# A nanobody against the active-site face of thioredoxin

The surface covered by this nanobody combines an exposed tryptophan, an acidic patch and a loop with accessible backbone flanked by nonpolar side chains. It belongs to an animal thioredoxin, a small protein that reduces disulfide bonds.

Target sequence: MGDHGNVKIVTDKSDLEKILKDAGGKLVIIDFSAKWCGPCKNIHPKYTALSSQYSDAVFLTVDVDDAEEIAAAYDVSSMPTFVFVKNGKSVERFSGANPTKLEEMINKLK

Starting nanobody: ELQLVESGGGLVQAGGSLTVSCAASGRTSGIKRMGWSRQAPGKERELVAVIYRSGIASVADTVKGRFTISRDNAKNTLYLQMNSLKPEDTAMYYCAAGVGFGKPFDYWGQGTQVTVSG

In silico complex, binder last:
Amino acid sequence: MGDHGNVKIVTDKSDLEKILKDAGGKLVIIDFSAKWCGPCKNIHPKYTALSSQYSDAVFLTVDVDDAEEIAAAYDVSSMPTFVFVKNGKSVERFSGANPTKLEEMINKLK
Amino acid sequence: ELQLVESGGGLVQAGGSLTVSCAASGRTSGIKRMGWSRQAPGKERELVAVIYRSGIASVADTVKGRFTISRDNAKNTLYLQMNSLKPEDTAMYYCAAGVGFGKPFDYWGQGTQVTVSG
């Protein structure tokens, strides 16, 4: 039962492009995830909580099984992968369900 | 009809490494994801690793940092590289493929036994 906080699920590449453009200088985080990814499920509650805590950033989730075009475009090799975007450009990324690193990166880049 | 045939299982000492392989043949065009599950005696089948059509992969927390899934599309072959093996990794390892949305896998191989002594 999904309380996703302020996390938006994105499946369409053109929608993602619009979100990135509209965000301007705000930090956008993209969580590359999937339904049968154990580590993804483990970090999801923290990601959801962070989306509510850091309301000045945009939190997205892309399911790689549902959004194949987006997944291909970002050259992601493992899950979860968090890609950090500012002004339409990827400024940082890391892989792995590391909640401490996730929050540290958000504070650094926000 | 889609066929999945595993190979490469065997006996290995704790701390050792082993690669198991899965050859896919037949109707492969509908595959959305492939992966590995394992079943130890007296236990339920456990999802070990998944690789998606995009090439993105995940592994279970129990094998994170030790197991790597990969795919050679030219040979229609799926691999599981297992490092730092432990006795609890002893199981029948099944190659699997999924075409639908309701569960991870729909088709299964016959399995290859991996036994870790130690």

Numbering is sequential along each chain and follows no antibody scheme. All structures and binding effects described here are computed rather than measured.

In the starting model, the nanobody's CDR1 loop faces the acidic target residues Asp65 and Glu68, while CDR2 runs alongside the target loop from Val76 to Met79. Residues from CDR1, CDR3 and the framework gather around target Trp36. Each step makes one mutation in the incumbent, the best design so far.

## CDR1 between the tryptophan and the acidic patch

Step 1 makes R33G in CDR1, and the variant ranks worse than the start. Binder Arg33 lies against target Trp36 and forms a salt bridge with target Asp65. Glycine has no side chain for either task, and no reliable pose emerges.

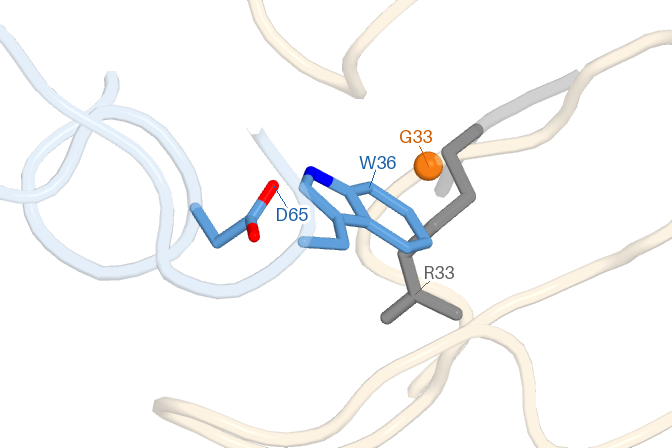
R33G, with the old side chain in gray, the new residue in orange and target Trp36 and Asp65 in blue. These views use one predicted model apiece and draw its polar contacts as dashes; the discussion ignores those that don't recur across predictions.

In step 2, R33S also underperforms in silico, so the start remains the incumbent. The pose is again uncertain. Serine, like glycine, lacks the reach and charge that probably let arginine serve an aromatic ring and a carboxylate at once.

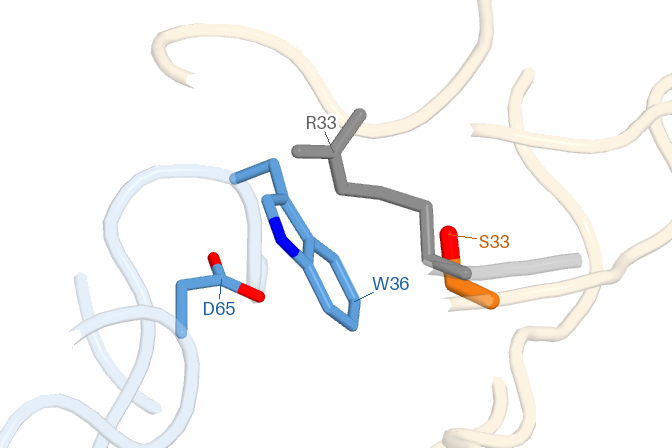
R33S beside target Trp36 and Asp65.

## CDR2 along the target loop

Step 3 introduces A57W in CDR2, which ranks far better and becomes the incumbent. Binder Ala57 makes backbone-to-backbone hydrogen bonds with target Ser77 and Met79. Tryptophan keeps them and rests against target Ser78, which binder Ile56 ceases to touch. The broad indole plausibly adds buried surface while sheltering the paired backbones from water.

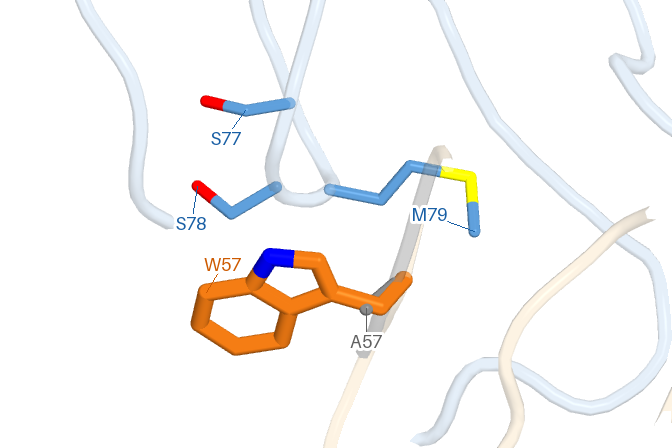
A57W beside target Ser77, Ser78 and Met79.

With the neighboring mutation S58L in step 4, predicted binding is greatly reduced. Binder Ser58 fits against target Cys37 and Met79, whereas leucine contacts target Val76 through Met79 in a shifted pose. Binder Tyr52 gains contacts with target Asp65 and Glu68, but binder Lys32 loses its bonds to them. The larger side chain appears to fit only by displacing the nanobody.

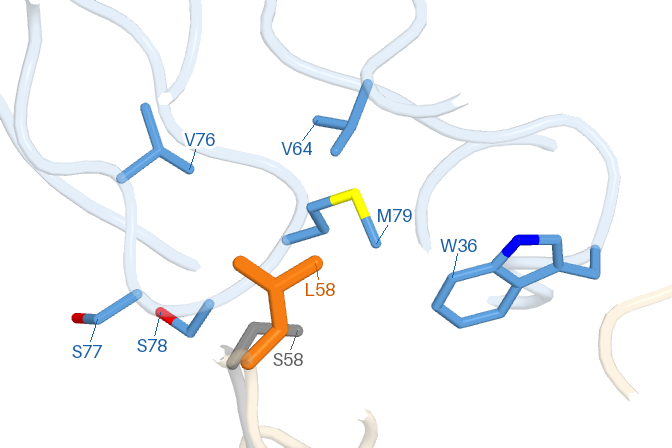
S58L near target Trp36 and Val76 through Met79, with the old binder laid onto the new pose.

Step 5 tests R53P in CDR2, and it ranks worse. Binder Arg53 lies against target Glu68 and forms a salt bridge with it, while proline makes no lasting contact. Binder Lys32 also releases target Asp65, although binder Tyr52 gains a hydrogen bond there. Lost charge pairing is the likely cost.

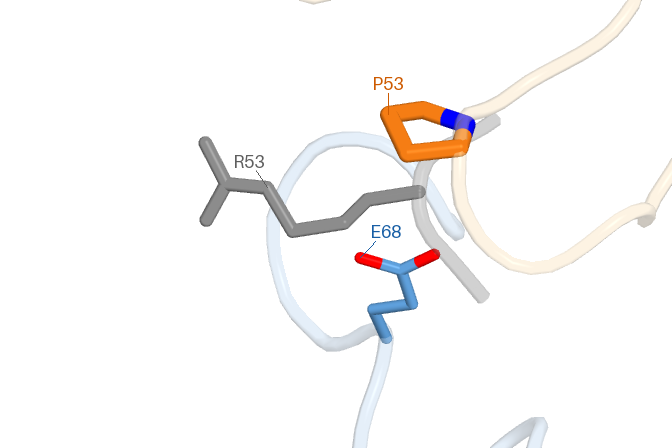
R53P beside target Glu68.

W57L, in step 6, underperforms by a wide margin in silico. Where binder Trp57 pairs with the target backbone and covers target Ser78, the leucine variant cannot be placed with confidence. Hydrophobicity alone seems insufficient here, and a branched side chain may be a poor substitute for a flat ring.

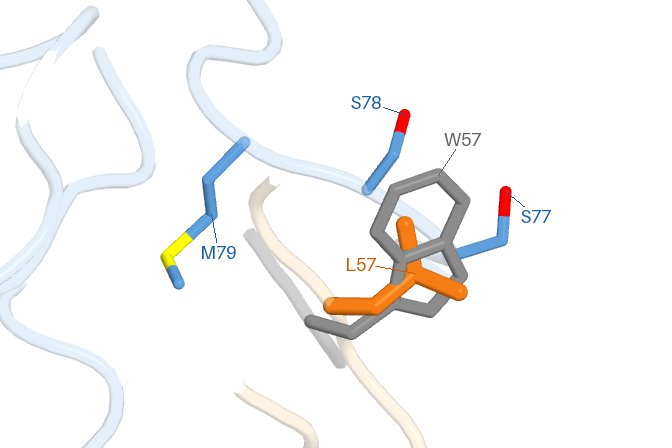
W57L beside target Ser77, Ser78 and Met79.

## The acidic patch and its nonpolar border

Step 7 makes K32R in CDR1; predicted binding is improved, and Arg32 joins Trp57 in the incumbent. Like lysine, arginine forms a salt bridge with target Asp65 and a hydrogen bond to its backbone, but the bridge to target Glu68 is absent from this model. The contacts therefore do not explain the gain, though the planar guanidinium group may offer better bonding geometry.

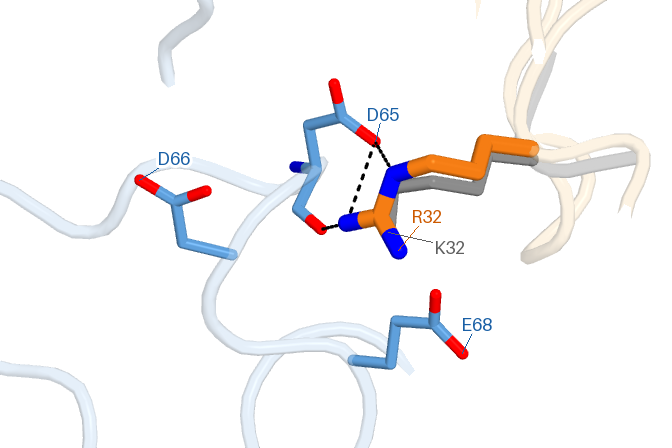
K32R beside target Asp65, Asp66 and Glu68.

In step 8, the CDR2 mutation I56K ranks far worse. Binder Ile56 nestles among target Val64, Ala71, Val76 and Met79, and lysine leaves the complex without a dependable pose. The probable penalty is that of removing a charge from water and placing it among nonpolar side chains.

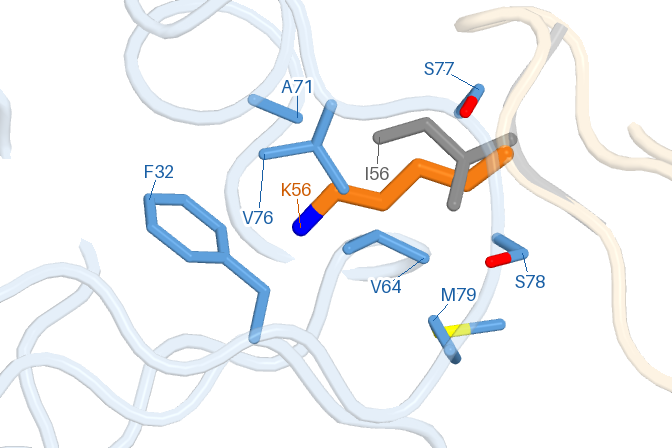
I56K among target Val64, Ala71, Val76 and Met79, with the variant laid onto the earlier pose.

Step 9, W57T in CDR2, reduces predicted binding. Threonine preserves the backbone hydrogen bonds but gives up the packing that tryptophan now makes against target Ser77 and Ser78. Binder Ile56 regains contact with target Ser78, apparently without making up the difference. The comparison suggests that the indole contributes something beyond backbone pairing.

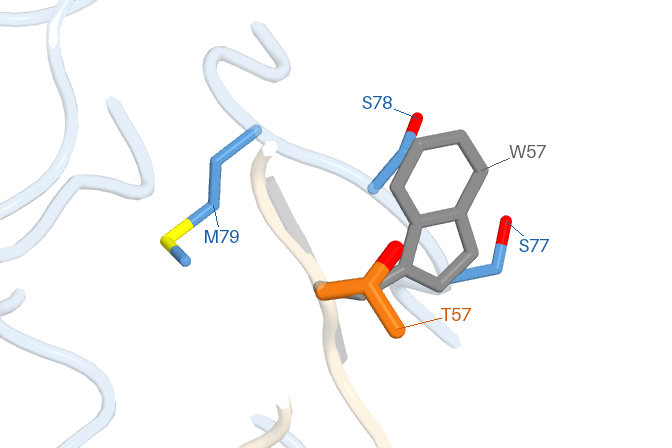
W57T beside target Ser77, Ser78 and Met79.

Step 10 places S54V in CDR2, and the variant outperforms the incumbent in silico. Binder Ser54 only grazes target Ala71, whereas valine settles against target Glu68. Even a glutamate has nonpolar methylene groups, and covering them may account for the gain. The incumbent now carries Arg32, Val54 and Trp57.

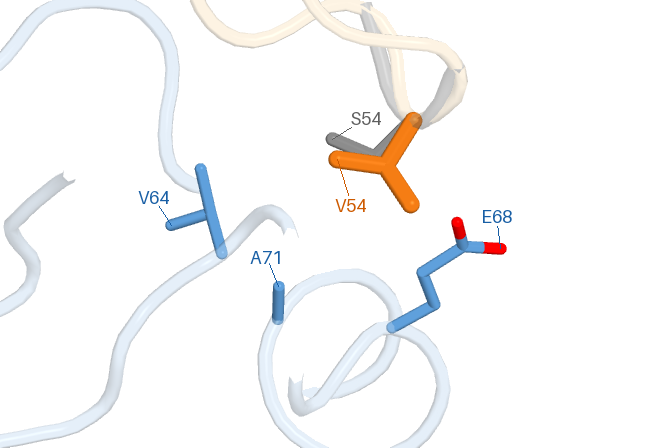
S54V beside target Val64, Glu68 and Ala71.

Step 11 repeats W57T in this new background, where it again ranks worse. Threonine retains the backbone pairing and adds a hydrogen bond to the backbone of target Ser77, but the packing against target Ser77 and Ser78 disappears. A new hydrogen bond often gains little because it replaces one made with water, which may be the case here.

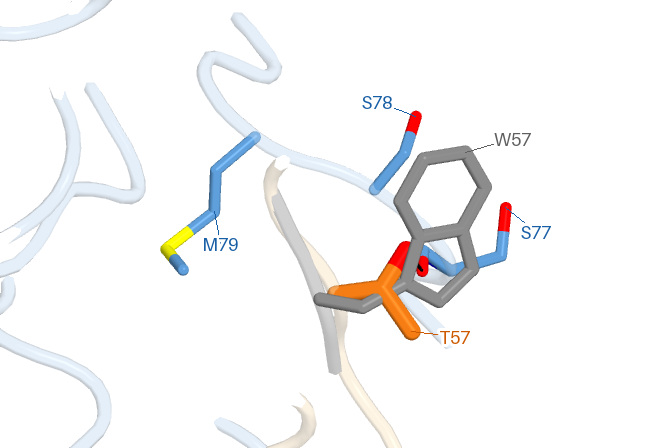
W57T in the Val54 background, beside target Ser77, Ser78 and Met79.

In step 12, R32Y in CDR1 sharply reduces predicted binding. In the current incumbent, Arg32 bridges to target Glu68 as well as Asp65 and donates a hydrogen bond to the latter's backbone. Tyrosine finds no stable partner. Since lysine and arginine each engage this patch, positive charge on a flexible side chain is probably what matters most.

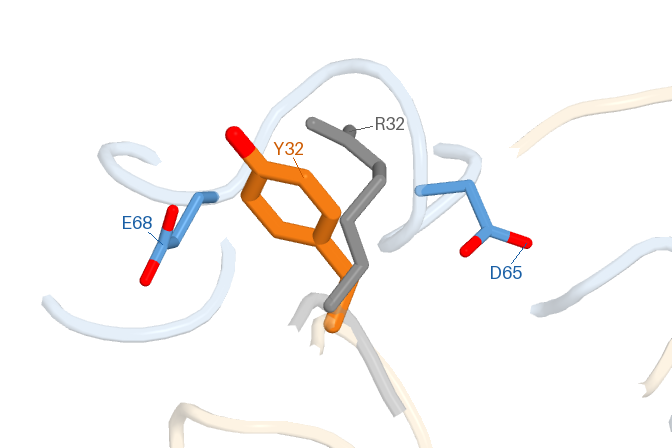
R32Y beside target Asp65 and Glu68.

## From the active-site loop to the acidic helix

Step 13 makes S58G in CDR2, which ranks far worse. It removes the side chain of a residue that sits against target Cys37 and Met79, and the model no longer settles on a trustworthy pose. Glycine may leave a gap or loosen the backbone beside binder Trp57. Taken with S58L, this suggests a narrow tolerance for size.

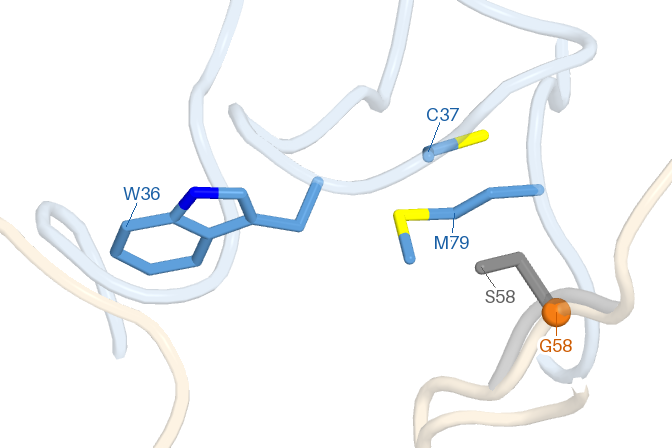
S58G near target Trp36, Cys37 and Met79, with the variant laid onto the earlier pose.

R53Y, the CDR2 mutation of step 14, underperforms in silico. The salt bridge from binder Arg53 to target Glu68 gives way to a glancing contact, and binder Arg32 loses its own bridge to that glutamate. As with proline, removing this charge coincides with a loss in CDR1, so the basic residues may work as a network.

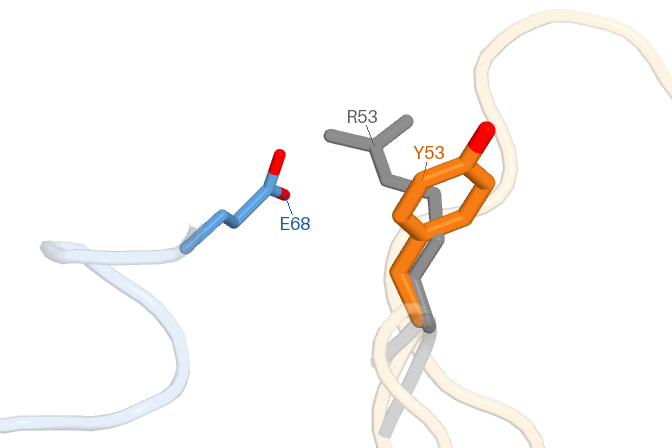
R53Y beside target Glu68.

Step 15 tries S58W, and predicted binding is strongly reduced. The new CDR2 tryptophan keeps contact with target Met79 but trades target Cys37 for Trp36. Aromatic contact is often favorable, yet here the bulk probably disturbs a close fit. The residue type favored at binder position 57 thus fares poorly just one position away.

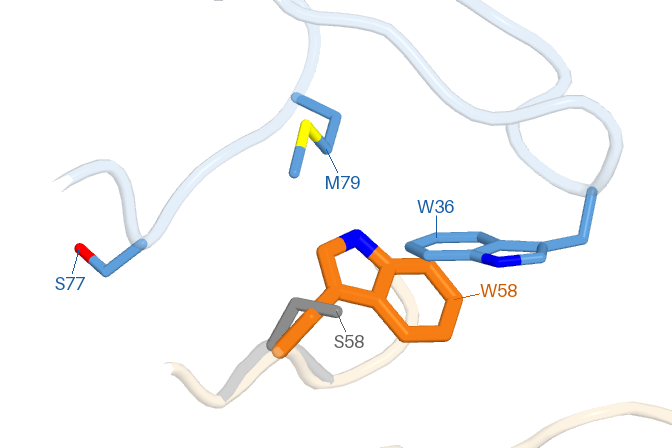
S58W near target Trp36, Ser77 and Met79, with the old binder laid onto the new pose.

In step 16, P104M in CDR3 ranks far worse. Methionine touches target Trp36 as proline does, but the nanobody's framework residue Leu47 loses contact with that ring. Compact, rigid proline may shape a cradle for the tryptophan that a long, flexible side chain distorts.

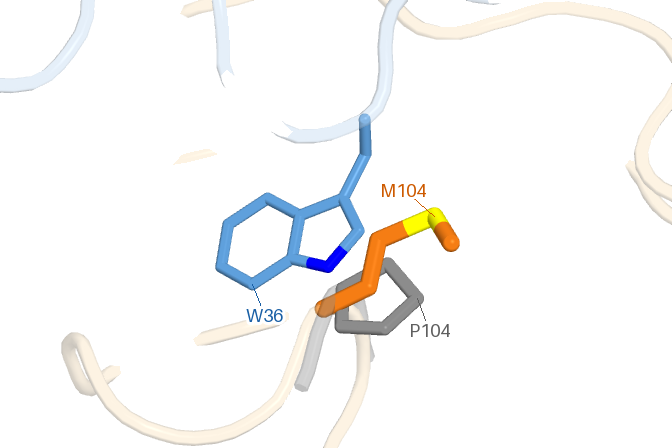
P104M beside target Trp36.

Step 17 introduces W57H in CDR2, and the variant underperforms in silico. Histidine keeps the backbone pairing and the contact with target Ser78, while exchanging packing against target Ser77 for a hydrogen bond to its backbone. The smaller, more polar ring presumably covers the loop less effectively than indole.

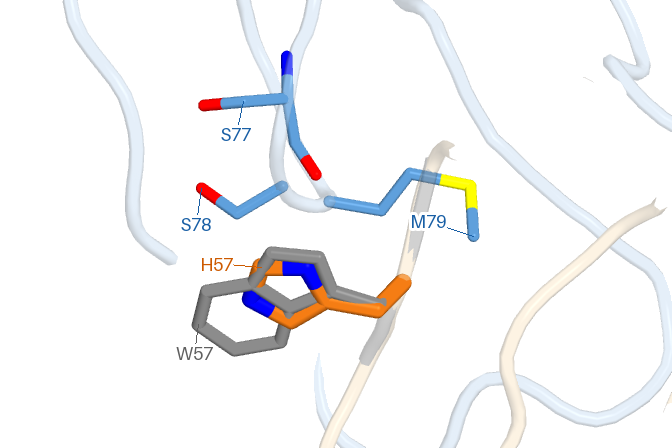
W57H beside target Ser77, Ser78 and Met79.

With R53W in step 18, predicted binding is much reduced. Tryptophan merely brushes target Glu68, the salt-bridge partner of this CDR2 arginine. Every uncharged replacement tested here ranks below arginine, which points to charge, although the contacts do not show why tryptophan costs the most.

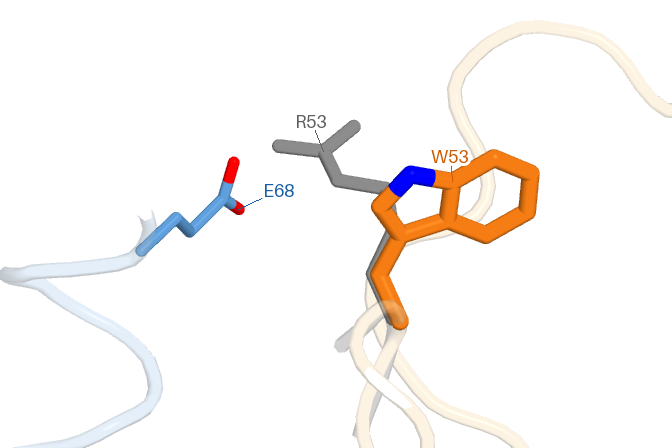
R53W beside target Glu68.

Step 19 makes Y52N in CDR2, and it ranks far worse. Binder Tyr52 lies against target Ala34, Val64, Asp65 and Met79. Asparagine instead hydrogen-bonds to target Asp65 and touches target Trp36, a ring that binder Val50 and Ser58 now contact too. Meanwhile, binder Arg32 loses its bonds to the acidic patch. The tyrosine ring seems both to fill the middle of the interface and to keep the surrounding contacts aligned.

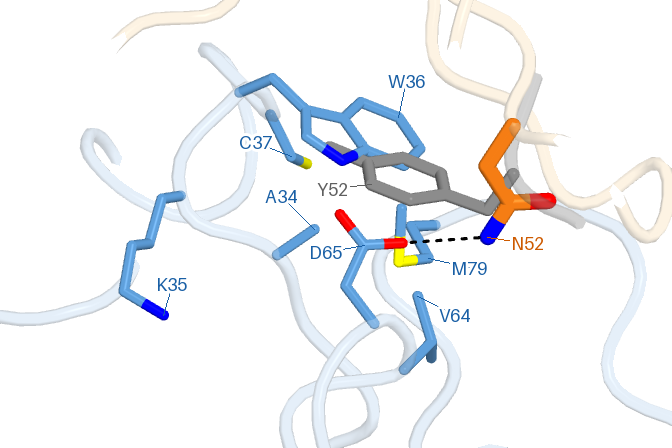
Y52N among target Ala34, Trp36, Val64, Asp65 and Met79.

## The interface as a whole

The best design of the series carries K32R, S54V and A57W. It ranks far better than the start, and its interface is predicted with confidence.

Final nanobody: ELQLVESGGGLVQAGGSLTVSCAASGRTSGIRRMGWSRQAPGKERELVAVIYRVGIWSVADTVKGRFTISRDNAKNTLYLQMNSLKPEDTAMYYCAAGVGFGKPFDYWGQGTQVTVSG

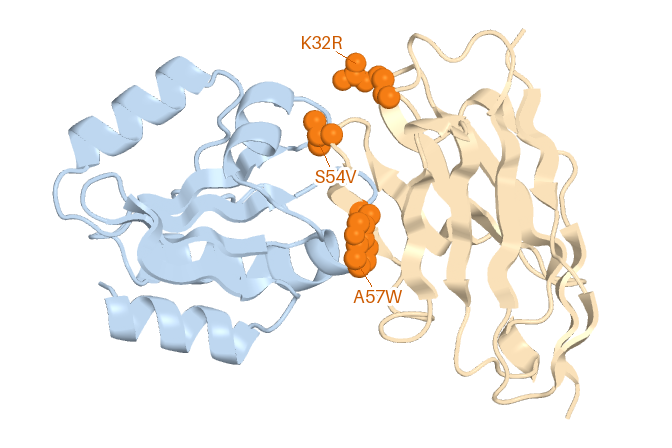
The final complex, with thioredoxin in pale blue, the nanobody in pale orange and the side chains changed by K32R, S54V and A57W as orange spheres.

The predictions favor long, positively charged side chains opposite target Asp65 and Glu68, with arginine preferred at binder positions 32, 33 and 53. Beside these charges, they favor close packing by binder Tyr52, Val54 and Ile56. Along target Ser77 to Met79, they favor paired backbones covered by a broad aromatic ring, and tryptophan at binder position 57 gives the largest predicted gain.

Near target Trp36 and Cys37, fit appears to count for more than bulk. The models prefer serine at binder position 58 and proline at 104. Framework residues Leu47 and Asp61 of the binder also touch the target, but their importance is untested.

The changes to avoid, according to these predictions, are neutralizing the arginines, putting a charge at binder position 56, shrinking the aromatic residues at 52 and 57, enlarging or removing the side chain at 58, and exchanging proline at 104 for a long, flexible residue.